An arginine on a helix, flanked by hydrophobic side chains and stretches of accessible backbone, marks this site on an OTU domain-containing protein from Streblomastix strix. The binder is a nanobody, numbered sequentially along its chain, as is the target.

Target: MRNIQVQTQNSVPDEIEIMRQEVQLIGGTVRNNRGMGNCLFYAIADQLHRLGVTAATVRRDTCQYLLDHMQENIELFDETESIENYGKRMQQNGEYGDRRLFRAICNLYHVRIRIRMVNNVTFEQGDDHDPIIEIGYVSRIHYVSIRFD

Starting nanobody: QVQLVESGGGSVQAGGSLRLSCAASGTISDLWLVGWFRQAPGKEREGVAALIVGTRLTYYADSVKGRFTVSLDNAKNTVYLQMNSLKPEDTALYYCAAIPRGSSLVTYESSYGYWGQGTQVTVSA

Every structure here, and the effect of every mutation, is computed rather than measured. Each step mutates the running best, initially the starting nanobody, and is judged against it.

Q: The binder's Leu57, in CDR2, packs against the target's Leu108 and Tyr109. Is Leu57Pro predicted to favour or disfavour binding?

A: It is predicted to disfavour binding. Proline makes no lasting contact, and the binder's Tyr59 leaves the target's Val53, although its Ile52 gains the target's His110. Proline probably lacks the reach of leucine and may distort the backbone.

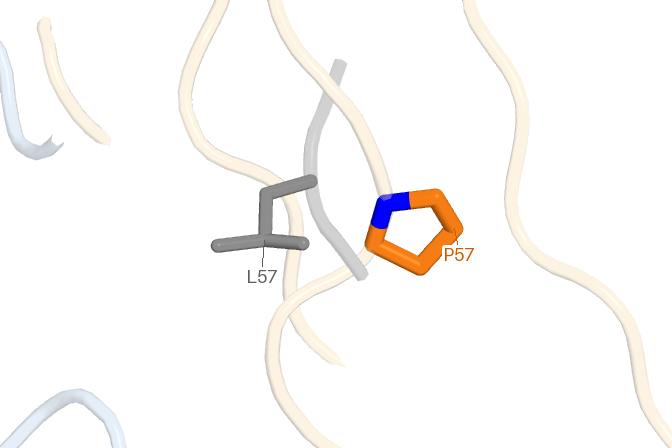
Leu57Pro, with the old binder laid onto the new pose, the old side chain gray and the new orange; target residues, blue elsewhere, are too distant to draw. Dashes in these pictures mark polar contacts in a single prediction; the text counts only contacts that most of the models share.

Q: The binder's Trp32, in CDR1, packs on the target's Leu48, His110, Val111 and Pro131 and hydrogen-bonds to the backbone of Tyr109 and His110. In CDR2, Leu57 touches the target's Leu108 and Tyr109, and Tyr59 its Leu51 and Val53. Is Trp32Gly with Leu57Gly and Tyr59Ser an improvement over the running best?

A: No, it is a large predicted step backward, with no reliable pose. Stripping three bulky side chains probably removes too much packing, but this step cannot apportion the blame.

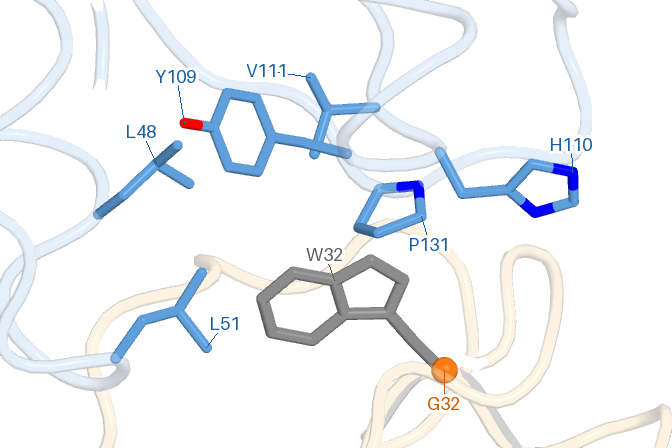
Trp32Gly laid onto the earlier pose, with the target's Leu48, Leu51, Tyr109, His110, Val111 and Pro131.

Q: The binder's Leu33, in CDR1, rests on the target's Leu51. Should I expect Leu33Glu to boost binding?

A: No, expect a steep decline. The complex can no longer be modelled with confidence. A charge pressed against leucine would give up water without finding a partner, which may explain the loss.

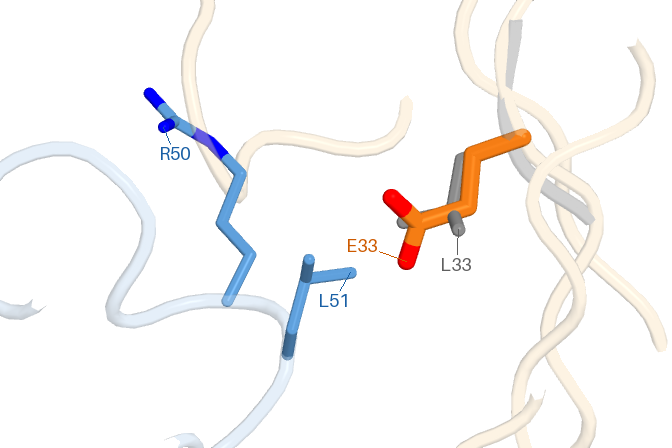
Leu33Glu laid onto the earlier pose, with the target's Arg50 and Leu51.

Q: The binder's Leu105, in CDR3, packs on the target's Arg50, Pro131 and Ile133, while its backbone hydrogen-bonds to Arg50 and the backbone of Ile132. I only have budget for predicted improvements. Does Leu105Asp qualify?

A: It doesn't; predicted binding goes down. Aspartate only grazes the target's Ile132 and Phe148, and the binder's Val106 loses its backbone bond to Phe148. Despite the nearby arginine, this spot seems to want a hydrophobic side chain.

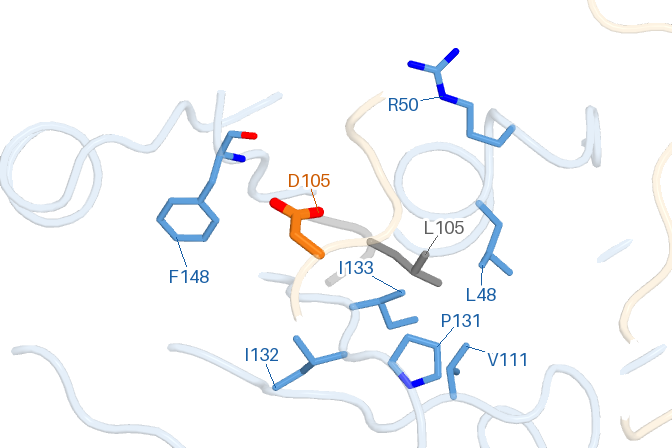
Leu105Asp, with the target's Leu48, Arg50, Val111, Pro131, Ile132, Ile133 and Phe148.

Q: The binder's Trp32 both packs and hydrogen-bonds around the target's His110. Does Trp32Asn alone favour or disfavour binding in the model?

A: It strongly disfavours modelled binding, and no convincing pose remains. Asparagine can donate hydrogen bonds, but probably cannot replace the broad indole ring lying against the target's Leu48, Val111 and Pro131.

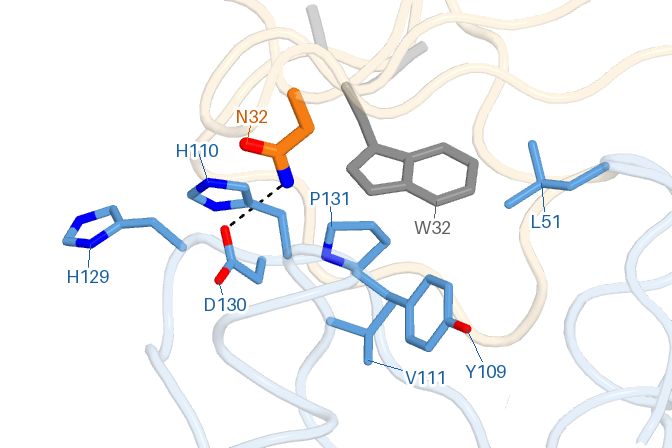
Trp32Asn, with the target's Leu51, Tyr109, His110, Val111, His129, Asp130 and Pro131.

Q: The binder's Ser103, in CDR3, only brushes the target's Pro131 and Ile132. Is Ser103Phe an improvement over the running best?

A: No, it is predicted to be on par. Phenylalanine brushes the same residues just as lightly, so the ring apparently finds nothing to fill.

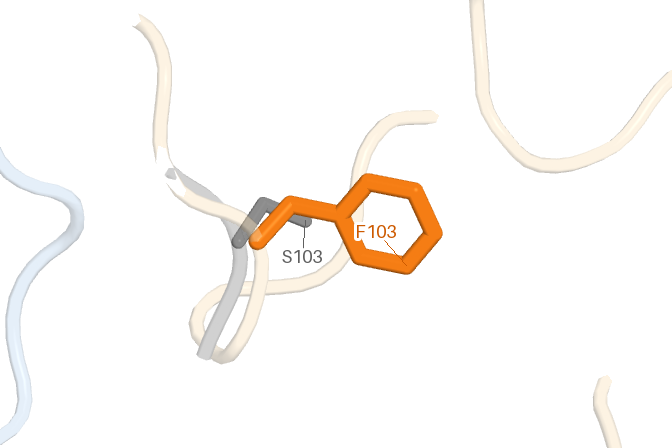
Ser103Phe, with no target residue near enough to draw.

Q: The binder's Leu105 nestles among the target's Arg50, Pro131 and Ile133. Should I expect Leu105Phe to boost binding?

A: No, expect a decline. The ring packs on the target's Ile132 and Phe148 instead, and the position's backbone bonds disappear. The binder's Ser104 picks up a bond to Ile132, but its Val106 loses the one to Phe148. Shape seems to matter here as well as hydrophobicity.

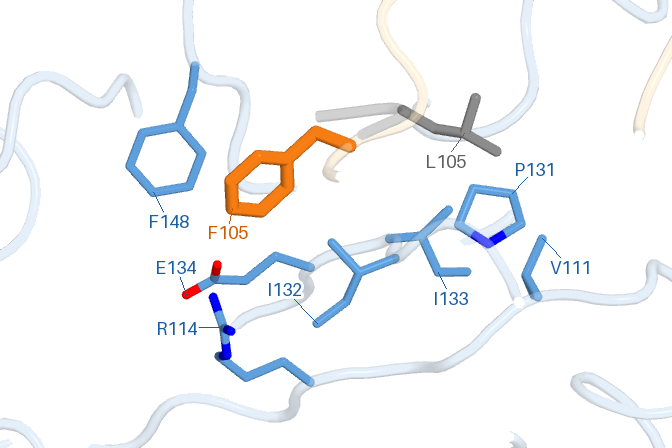
Leu105Phe, with the target's Val111, Arg114, Pro131, Ile132, Ile133, Glu134 and Phe148.

Q: The binder's Ser103 still just skims the target's Pro131 and Ile132. Does Ser103Tyr qualify for my budget?

A: It doesn't; predicted binding is flat. Tyrosine remains peripheral, and new hydrogen bonds from the binder's Thr107 and Glu109 to the target's Arg50 bring no evident benefit. The running best is still the starting nanobody.

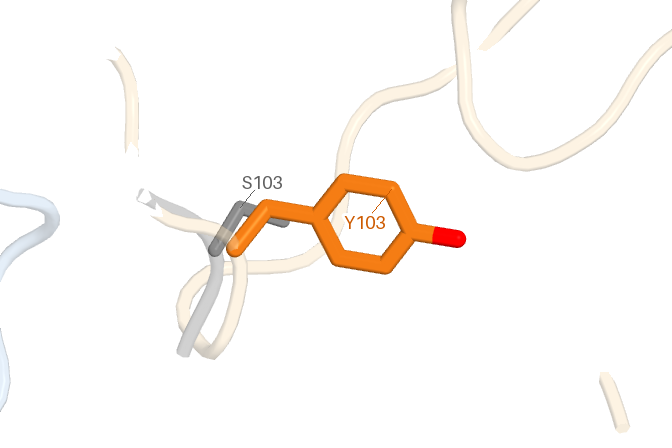
Ser103Tyr, with no target residue near enough to draw.

Q: The binder's Thr107, in CDR3, hydrogen-bonds through its backbone to the target's Arg50. Is Thr107Ile predicted to favour or disfavour binding?

A: It is predicted to disfavour binding heavily, leaving no trustworthy pose. Isoleucine has the same backbone, so the likely problem is a bulkier, wholly nonpolar side chain beside the charged arginine.

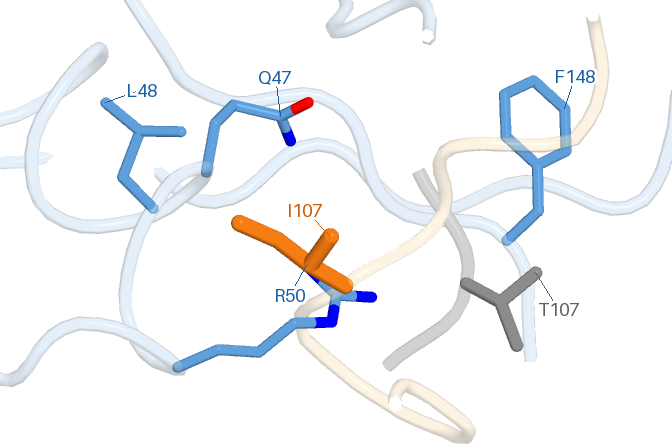
Thr107Ile laid onto the earlier pose, with the target's Gln47, Leu48, Arg50 and Phe148.

Q: The binder's Val106, in CDR3, packs on the target's Ile133, Glu134 and Phe148 and pairs backbone to backbone with Phe148. Is Val106Leu an improvement over the running best?

A: No, it is modelled as about equal. Leucine keeps those contacts and adds the target's Ile132, suggesting that extra packing here earns little.

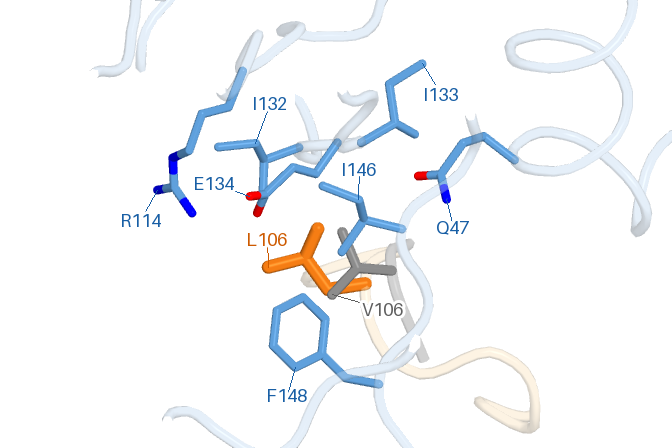
Val106Leu, with the target's Gln47, Arg114, Ile132, Ile133, Glu134, Ile146 and Phe148.

Q: The binder's Val106 lies against the target's Ile133, Glu134 and Phe148. Should I expect Val106Ser to boost binding?

A: Yes, a boost is predicted, and this becomes the running best. Serine keeps the packing and backbone bond with the target's Phe148 but lets go of Ile133 and Glu134. A small side chain may let the backbone settle more comfortably.

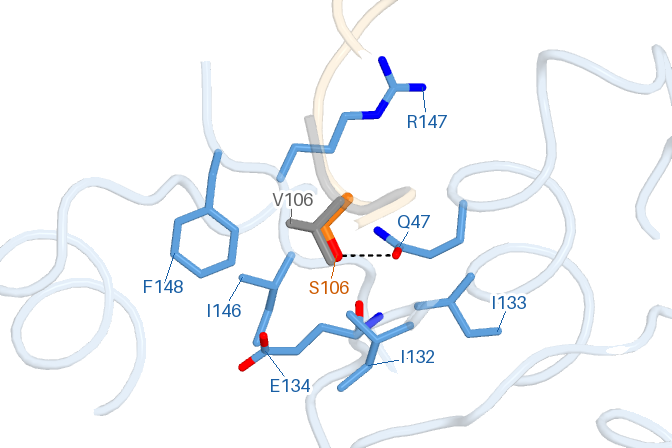
Val106Ser, with the target's Gln47, Ile132, Ile133, Glu134, Ile146, Arg147 and Phe148.

Q: The binder's Thr107 now touches the target's Phe148 as well as bonding to Arg50. Does Thr107Asn qualify for my budget?

A: It qualifies; predicted binding goes up, and Asn107 joins Ser106 in the running best. Asparagine keeps the backbone bond to the target's Arg50 and releases Phe148. The binder's Ser106 gains a backbone bond to the target's Ile132, and its Tyr108 reaches the target's Asp46. Given the isoleucine result, a polar side chain without an early branch plausibly suits this turn of the loop.

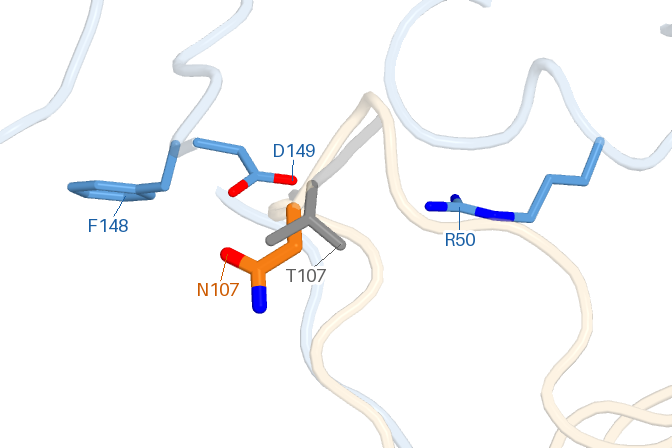
Thr107Asn, with the target's Arg50, Phe148 and Asp149.

Q: The binder's Ser106 now pairs with the backbone of the target's Ile132 and Phe148, and packs on the latter. Does Ser106Thr favour or disfavour binding in the model?

A: It disfavours modelled binding. Threonine packs on the target's Ile132, Ile133, Glu134 and Phe148, but loses the Ile132 backbone bond. It retains a hydroxyl, so serine's advantage over valine probably owes more to size than to polarity.

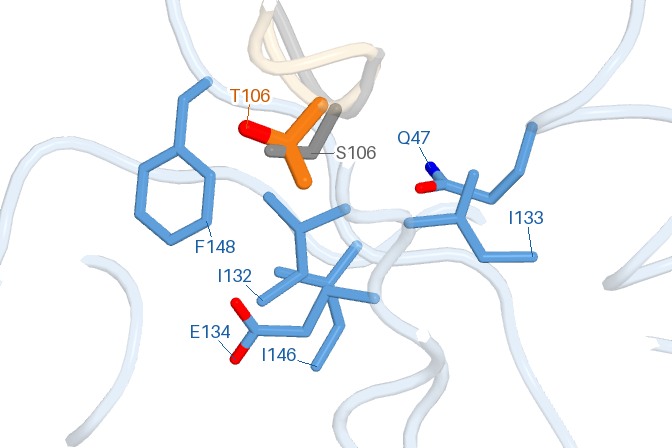
Ser106Thr, with the target's Gln47, Ile132, Ile133, Glu134, Ile146 and Phe148.

Q: The binder's Leu31 in CDR1 and Thr58 in CDR2 have no lasting target contact, while its Ser103 now pairs with the backbone of the target's Ile132. Is Leu31Phe with Thr58Ala and Ser103Val an improvement over the running best?

A: Yes, a predicted improvement, and all three are carried forward. Phe31 and Ala58 also lack steady contacts, and Val103 merely grazes the target's Pro131 and Ile132. However, the binder's Tyr59 now packs on the target's Thr57 and hydrogen-bonds to Asp61 and Tyr109. The benefit may be indirect, and no single mutation can be credited.

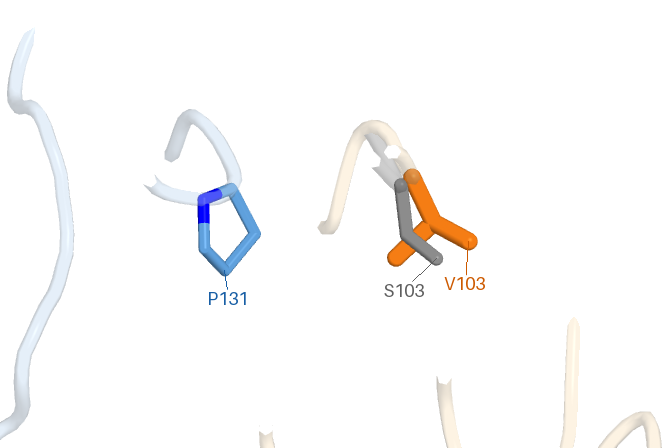
Ser103Val, with the target's Pro131.

Q: The binder's Tyr59 now lies against the target's Leu51, Val53, Thr57, Asp61 and Tyr109, hydrogen-bonding to the last two. Should I expect Tyr59Pro to boost binding?

A: No, expect a decline. Proline retains only the target's Leu51. Although CDR2 gains contacts with the target's His110, the binder's Thr55 and Ser106 lose their bonds to the target's Leu108 and Ile132. Losing both ring and hydroxyl probably loosens this flank.

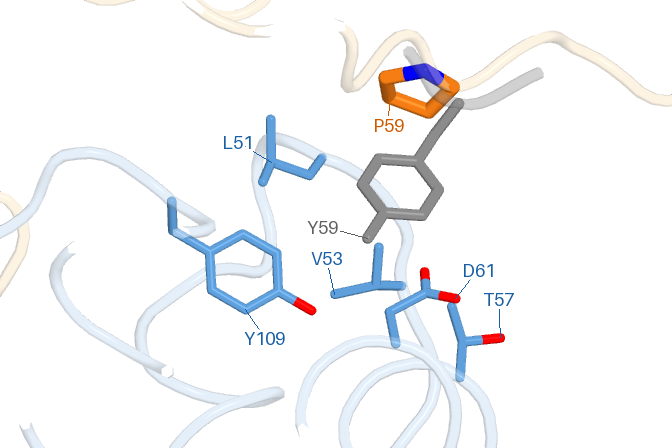
Tyr59Pro, with the target's Leu51, Val53, Thr57, Asp61 and Tyr109.

Q: The binder's Trp32 packs and bonds around the target's His110, its Leu105 sits among Arg50, Pro131 and Ile133, and its Ser106 pairs with Ile132 and Phe148. Does Trp32Phe with Leu105Val and Ser106Val qualify for my budget?

A: It doesn't; predicted binding drops sharply, and no dependable pose emerges. Phenylalanine lacks the indole's hydrogen-bond donor, valine is shorter than leucine, and position 106 regains its branch. Any of these could contribute.

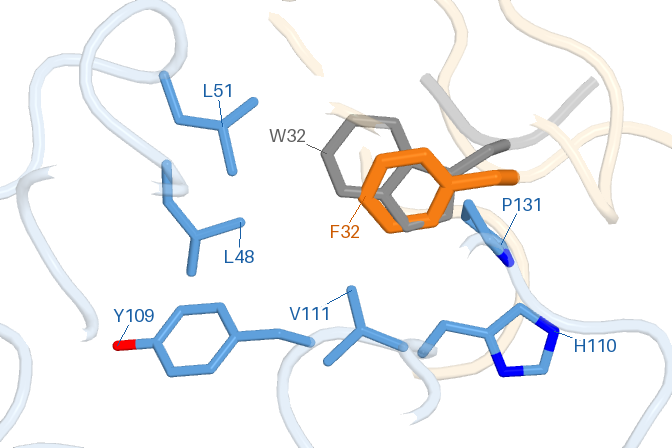
Trp32Phe laid onto the earlier pose, with the target's Leu48, Leu51, Tyr109, His110, Val111 and Pro131.

The best design overall carries Leu31Phe, Thr58Ala, Ser103Val, Val106Ser and Thr107Asn. It is predicted to bind far better than the start, with a confidently modelled interface.

Final nanobody: QVQLVESGGGSVQAGGSLRLSCAASGTISDFWLVGWFRQAPGKEREGVAALIVGTRLAYYADSVKGRFTVSLDNAKNTVYLQMNSLKPEDTALYYCAAIPRGVSLSNYESSYGYWGQGTQVTVSA

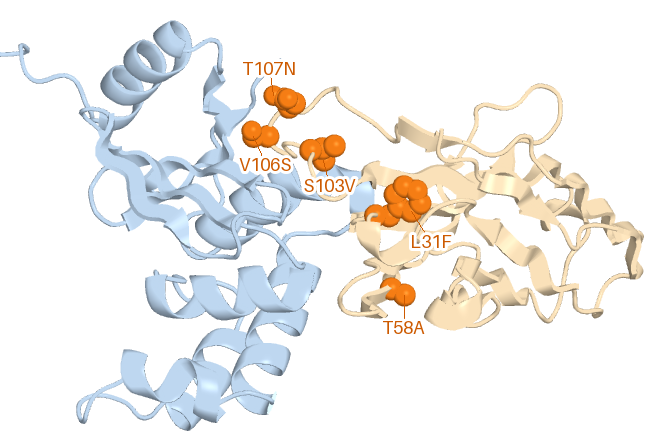
The final complex, with the target pale blue, the binder pale orange and the mutated side chains as orange spheres.

For this target, the predictions favour a binder with tryptophan at 32, packing and hydrogen-bonding around the target's His110. They favour leucines at 33 and 57 against the helices bearing the target's Leu51 and Leu108, and tyrosine at 59 reaching its Asp61 and Tyr109. In CDR3, they favour leucine at 105, a small serine at 106 and a polar asparagine at 107, whose backbones together engage the target's Arg50, Ile132 and Phe148.

They argue against a small residue at binder position 32, acidic residues at 33 or 105, phenylalanine at 105, isoleucine at 107 and proline at 57 or 59. Extra bulk at 103 or 106 brings no predicted gain. Around this arginine, a loop that can make its backbone hydrogen bonds appears to be worth more than added side-chain contact.